# Substitutions in a nanobody designed against the protease Prp

The target is the ribosomal processing cysteine protease Prp from unclassified Mycoplasmatales.

Target sequence: MTCLLYKLDKKNNFQCITIKGHANYTKTKKDIVCAAISAITNGTVNFLQLHYENDCKIYYQSANISIYPLNNNFECQLCLRLMFYQLENIANFYPDYLKISNTQIFERVT

Starting nanobody (VHH), numbered sequentially rather than by an antibody scheme: QVQLVESGGGLVQVGGSLRLSCVVSGSIDNILSIGWYRQAPGKRREMVADIFFDGVIFYAGSVKGRFTISRDNAKKTSYLQMNNVKPEDTGVYYCRLRSDDDYWGQGTQVTVSS

The two are predicted to dock like this:
């Protein structure tokens, strides 16, 4: 099961996206859903790292990829919206493989 | 109203150390990150270090291994420890706090002399 967690600001710009885990299927061959999720995610991340590294930072941890926009650059946000809609389409067709959840950002300074 | 006040800037010899502080006043909800940016004359302001709500930290490649960002939530303060400074570290250093809004401090000058 792969999970996509995201947070938007009040203007619907992505503040953070984390894609966790791997699609569980047969490990003797790449399942087609896992391959589709990986292609969309890695394609977007590679493009952002190559062309928008000052606008967007990528953090890798184990089976997780986290995307941290540093600003609301229009092109970076457009790439993330496209990635999100493609992954949302996969989640709609294959709900046992990918779940998408809005998450809250903790915290504050008072 | 939210204010960010930087301190600790000044003149430092090549190879030396300096510690910058950023004190946050006022109330802020939904903090995404707090970080340090710098601007050298004639250059764009660039990220130096940024620490996110979940503890993930990013450094510019040019400062990785030499600079350390930290925060003290009880004191509402972010720190940038600058070690083994180089002439290219010269510039104005700005504290940045990101939430639903984007807040910047006034900046503090760091000058590295040989």

All structures and outcomes described here are computed predictions, and none has been measured in an experiment.

## 1. I28Y

Ile28, in the binder's CDR1 loop, forms a backbone-to-backbone hydrogen bond with target Val109. With tyrosine in its place, the candidate is a better predicted binder and becomes the running best.

Tyr28 only grazes target Thr110. Binder Lys76 also loses its packing against target Val109 and Thr110, and binder Ser99 its hydrogen bond to target Gln15. These changes are mostly losses and do not explain the improvement.

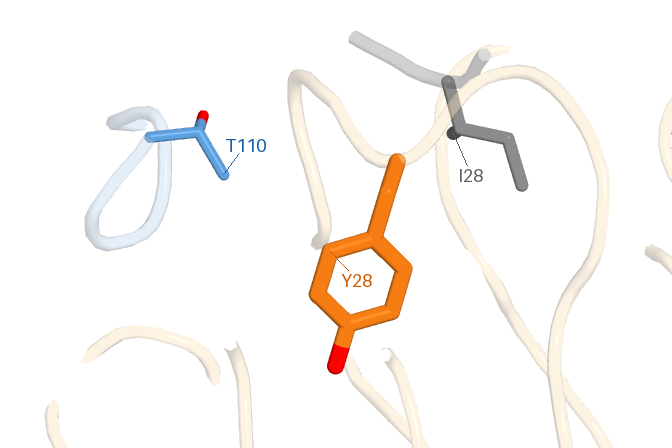
I28Y near target Thr110, with the old binder laid onto the new pose, the old side chain gray, the new one orange and the target blue. Throughout, dashed lines are the polar contacts of just the one model drawn; only those that persist from model to model count as bonds in the text.

## 2. Y28A

This substitution trims binder Tyr28, which lightly touches target Thr110, to alanine. Predicted binding is weaker, so tyrosine stays.

Ala28 makes marginal contact with target Val109, and binder Lys76 regains its packing against target Thr110. A large side chain may help position CDR1, although such sparse contacts offer little evidence.

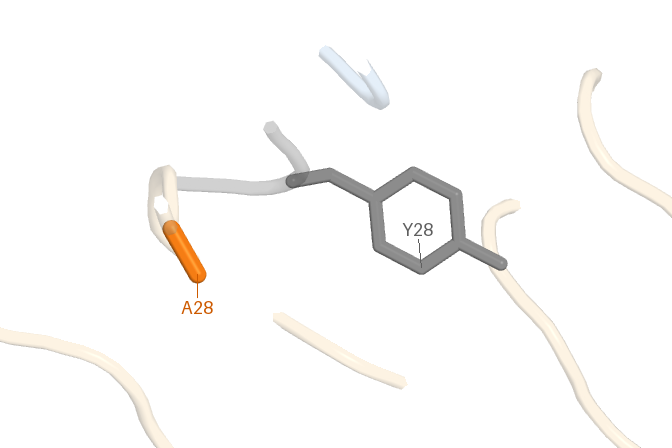
Y28A, with the old binder laid onto the new pose and no target residue near enough to draw.

## 3. D54S

In CDR2, binder Asp54 both hydrogen-bonds to target Tyr68 and rests against it. Changing it to serine gives a much poorer predicted binder, and the running best stands.

Ser54 keeps the hydrogen bond but not the packing, while binder Asp100 gains contact with target Lys10. A hydrogen bond alone appears insufficient here, suggesting that aspartate's shape or charge also matters.

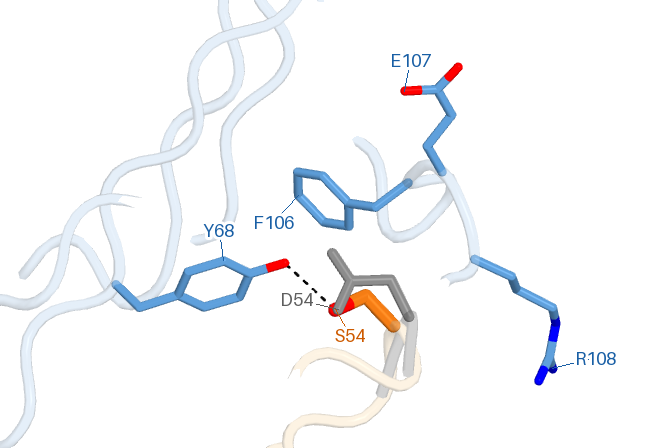
D54S with target Tyr68, Phe106, Glu107 and Arg108.

## 4. R98V

Valine replaces binder Arg98, a CDR3 residue that hydrogen-bonds to the backbone of target Pro69 and lies against Leu70. Predicted binding is far weaker, and arginine is retained.

The candidate cannot be placed reliably on the target. Valine's short side chain has no hydrogen-bond donor, so it probably cannot reproduce arginine's link to the target backbone.

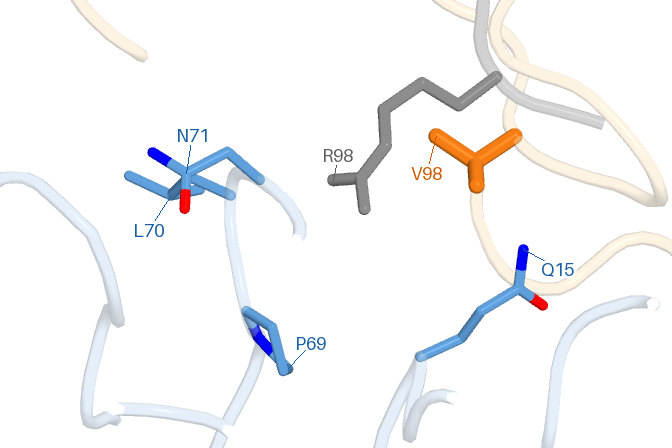
R98V with target Gln15, Pro69, Leu70 and Asn71.

## 5. I31E

Binder Ile31 in CDR1 only brushes target Phe106 in the running best. The glutamate candidate is a much poorer predicted binder and is set aside.

No dependable binding pose emerges, and the loss of so faint a contact does not explain why. Isoleucine may support the loop's shape, or a negative charge may be poorly tolerated near target Glu107.

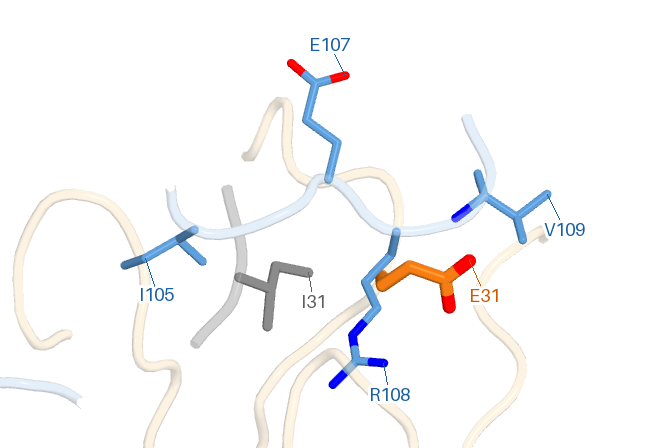
I31E laid onto the earlier design's pose, with target Ile105, Glu107, Arg108 and Val109.

## 6. F53L

The ring of binder Phe53, in CDR2, sits against target Cys16 and Phe106. When leucine takes its place, predicted binding is far weaker, leaving the running best unchanged.

The modelled complex is too uncertain to assign new contacts. Leucine is also hydrophobic, so the result suggests that its branched side chain fits this surface less well than a flat ring.

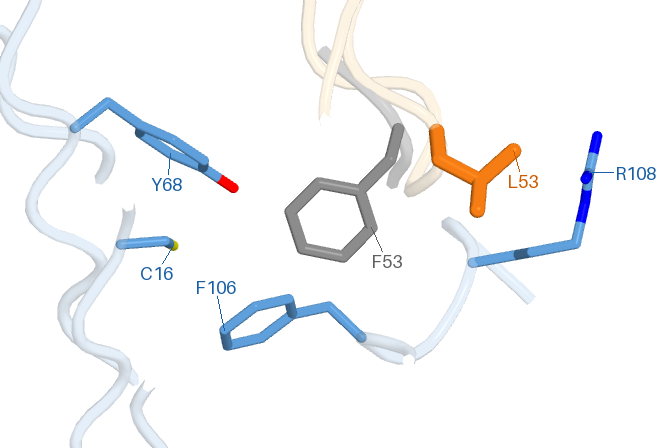
F53L with target Cys16, Tyr68, Phe106 and Arg108.

## 7. V56L

Binder Val56 in CDR2, which contacts target Tyr59 and Tyr68, is lengthened to leucine. The result is a much poorer predicted binder, and valine remains.

Leu56 still touches both tyrosines, but binder Phe58, in the adjoining framework, loses contact with target Ile58. The larger side chain may hold this part of the binder away from the target strands.

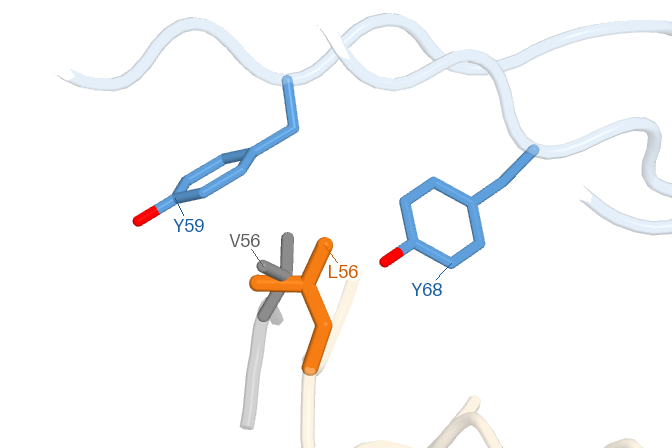
V56L with target Tyr59 and Tyr68.

## 8. D54A

Alanine replaces binder Asp54, which packs against and hydrogen-bonds to target Tyr68. Predicted binding is much weaker, and the substitution is dropped.

Ala54 has no consistent target contact, and binder Arg98 no longer rests on target Leu70. Together with the serine result, this suggests that Asp54 helps seat the binder beyond its own contact.

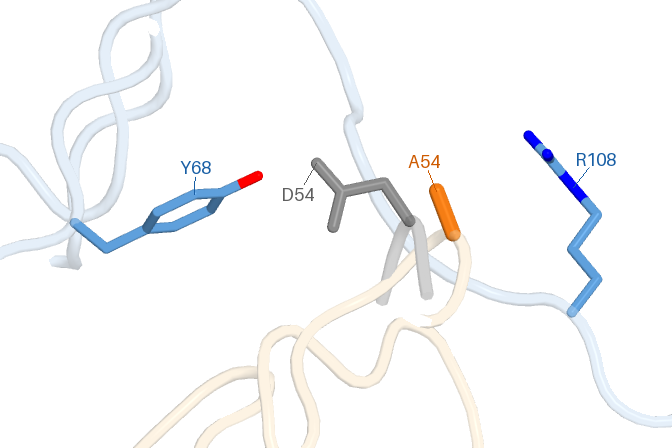
D54A with target Tyr68 and Arg108.

## 9. F52M

Binder Phe52 in CDR2 lies against target Tyr68 and Leu70. Methionine here makes predicted binding stronger, and F52M joins I28Y in the running best.

Met52 keeps only the Tyr68 contact. Its neighbor, binder Phe53, gains packing against target Lys7 and Tyr68 while losing Phe106. The flexible methionine may give that ring room to settle more favorably.

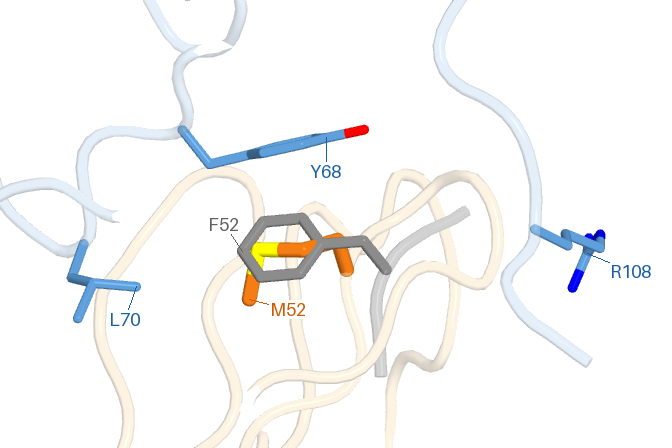
F52M with target Tyr68, Leu70 and Arg108.

## 10. D29Y

In CDR1, binder Asp29 forms a salt bridge with target Arg108. The candidate carrying tyrosine instead is a poorer predicted binder and is not carried forward.

Tyr29 packs against Arg108 but cannot pair with its positive charge. That packing probably contributes less than the salt bridge it replaces.

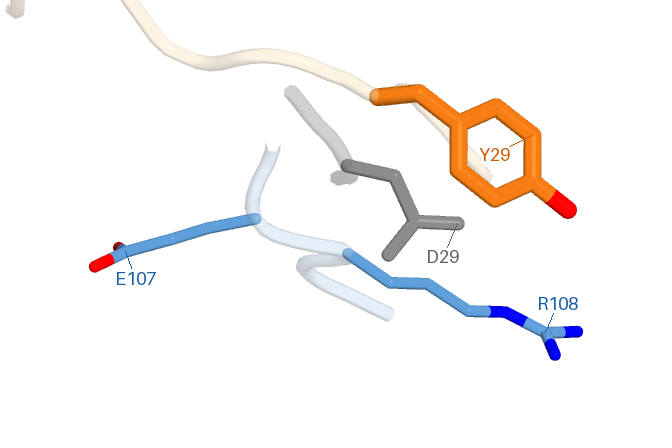
D29Y with target Glu107 and Arg108.

## 11. R96V

Binder Arg96, in CDR3, hydrogen-bonds to the backbone of target Leu70. With valine at this position, predicted binding is far weaker, so the running best keeps arginine.

The prediction yields no trustworthy arrangement of the two proteins. As at position 98, a long hydrogen-bond donor seems necessary to reach the target backbone.

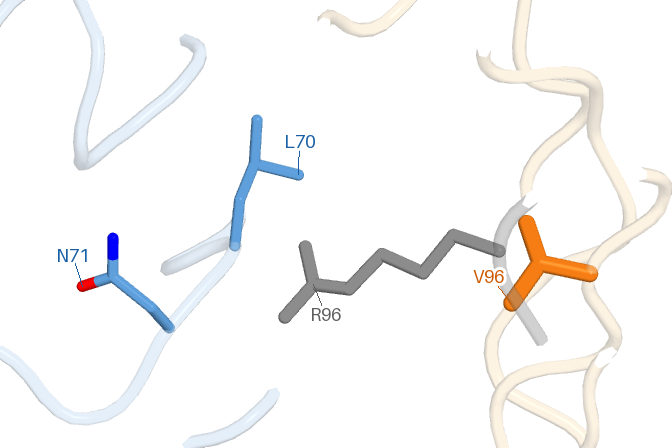
R96V with target Leu70 and Asn71.

## 12. D54N

This candidate exchanges binder Asp54, the hydrogen-bonding and packing partner of target Tyr68, for asparagine, which is similar in size but neutral. It is a much poorer predicted binder and is discarded.

Its position on the target is uncertain. Because asparagine can still form hydrogen bonds, the result points to a need for the carboxylate itself, through either its charge or its paired acceptor oxygens.

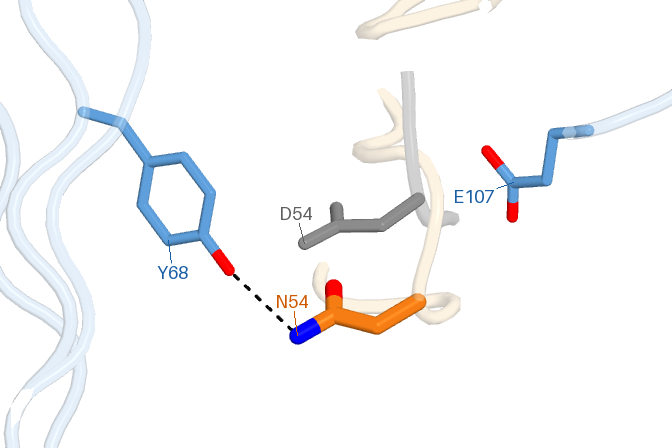
D54N with target Tyr68 and Glu107.

## 13. D54F

Phenylalanine puts an aromatic ring where binder Asp54 touches and hydrogen-bonds to target Tyr68. Predicted binding is far weaker, and Asp54 stays.

No reliable pose is found. The ring may be too bulky, but the simplest reading is that it lacks the carboxylate, as serine, alanine and asparagine do.

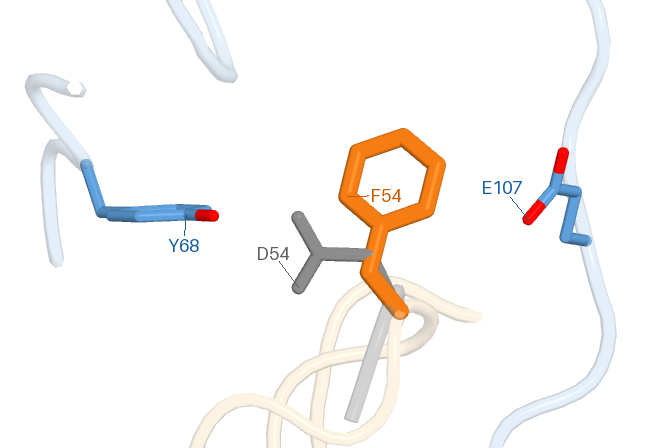
D54F laid onto the earlier design's pose, with target Tyr68 and Glu107.

## 14. L32S

Binder Leu32 in CDR1, which rests against target Gln15, becomes serine. This candidate is a better predicted binder, so the running best now carries I28Y, L32S and F52M.

Ser32 still contacts Gln15. Binder Met47 loses its packing against target Lys57, and binder Arg98 loses a hydrogen bond to Gln15. A small polar residue may suit the glutamine better, though the contacts alone do not account for the gain.

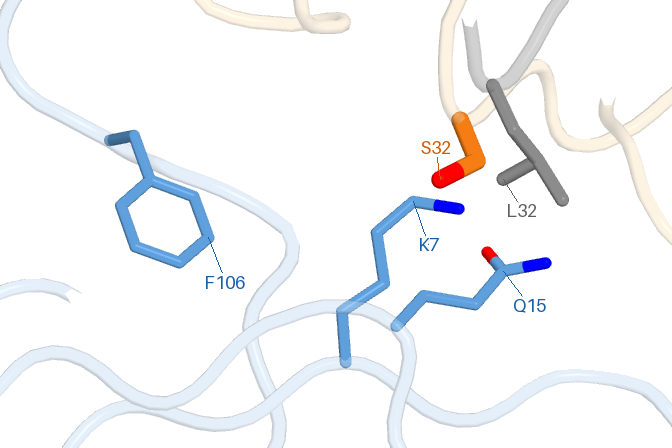
L32S with target Lys7, Gln15 and Phe106.

## 15. D100E

In CDR3, binder Asp100 lies against target Lys10 and hydrogen-bonds to its backbone. Glutamate preserves the charge and adds a methylene group. Predicted binding is weaker, and aspartate is kept.

Glu100 retains the packing without the hydrogen bond. Binder Asn30 also loses a hydrogen bond to target Lys7, and binder Ser32 its contact with target Gln15. The extra length probably disturbs the local fit, with effects extending to CDR1.

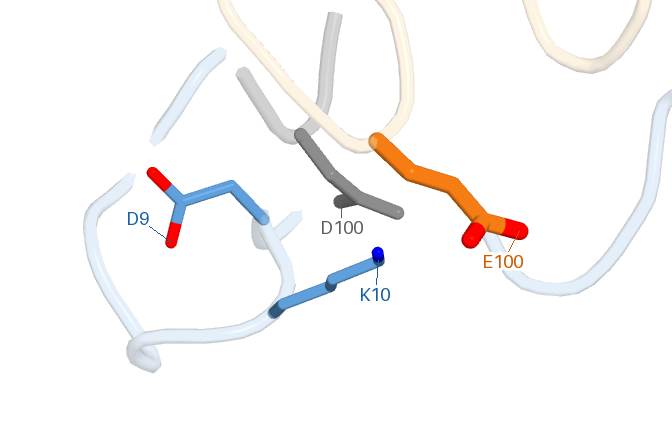
D100E with target Asp9 and Lys10.

## 16. S99R

Binder Ser99 in CDR3 hydrogen-bonds through its backbone to target Gln15. Substituting arginine produces a poorer predicted binder, and the running best is unchanged.

Arg99 scarcely contacts Gln15. The hydrogen bonds from binder Asn30 to target Lys7 and from binder Asp100 to the target Lys10 backbone disappear. A bulky side chain may shift the loop, which would explain why size matters even for a backbone contact.

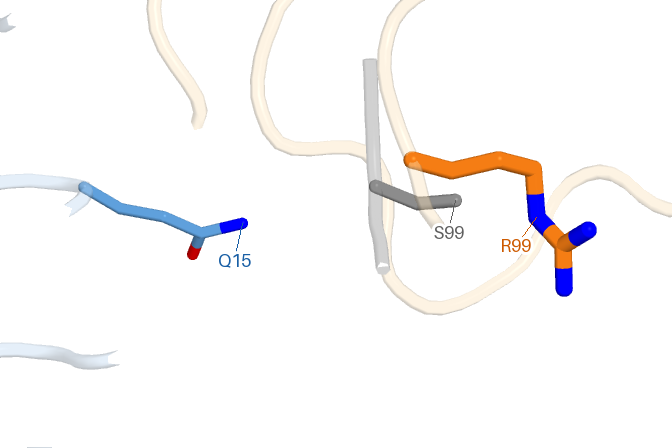
S99R with target Gln15.

## 17. F53D

In the running best, binder Phe53 packs against target Lys7, Cys16 and, once again, Phe106. Replacing it with aspartate makes predicted binding weaker, so phenylalanine remains.

Asp53 forms a salt bridge with Lys7 but gives up the ring's packing. The charge pair appears to compensate only partly, and the leucine result likewise suggests that this site prefers an aromatic ring.

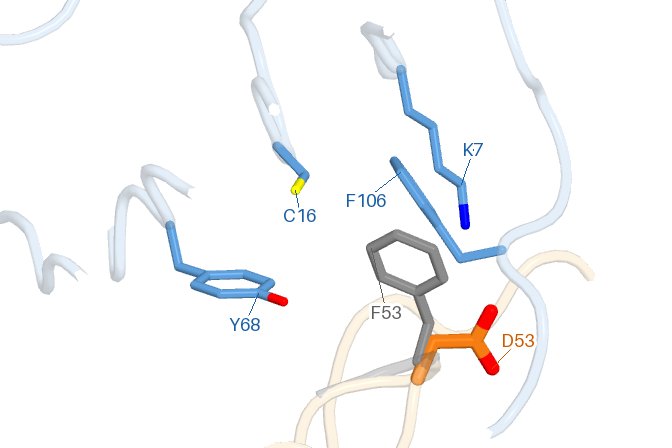
F53D with target Lys7, Cys16, Tyr68 and Phe106.

## Final design and what the predictions favor

The best design overall combines I28Y, L32S and F52M. It is a far better predicted binder than the starting nanobody, and its interface is modelled with moderate confidence.

Final sequence: QVQLVESGGGLVQVGGSLRLSCVVSGSYDNISSIGWYRQAPGKRREMVADIMFDGVIFYAGSVKGRFTISRDNAKKTSYLQMNNVKPEDTGVYYCRLRSDDDYWGQGTQVTVSS

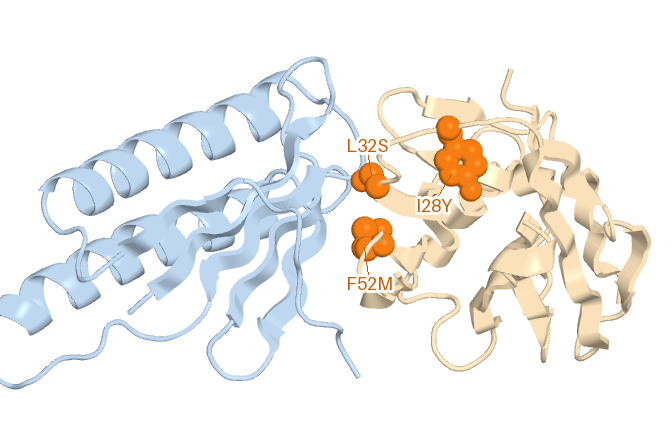
The whole final complex, with the target pale blue, the binder pale orange and the side chains that differ from the start as orange spheres.

The predictions favor a close fit between the binder's CDR2 and the target strands around Tyr59 and Tyr68. On the binder, this means flexible methionine at 52, an aromatic ring at 53, aspartate at 54 and compact valine at 56. Framework Phe58 extends the patch across target Lys57, Ile58, Tyr59 and Tyr68, although no substitution tests it.

In CDR3, the predictions favor long hydrogen-bond donors, Arg96 and Arg98, which reach the backbone of target Leu70 and Pro69, respectively. Short side chains are preferred beside them, with binder Ser99 meeting target Gln15 and binder Asp100 meeting target Lys10. In CDR1, the preferred residues are tyrosine at 28, aspartate at 29, isoleucine at 31 and serine at 32, for reasons that are mostly less clear.

The changes to avoid are removing the carboxylate at 54, shortening either arginine to valine, replacing the ring at 53, introducing glutamate at 31 and adding bulk at 56, 99 or 100. Even conservative substitutions such as D54N, V56L and D100E weaken predicted binding to this surface.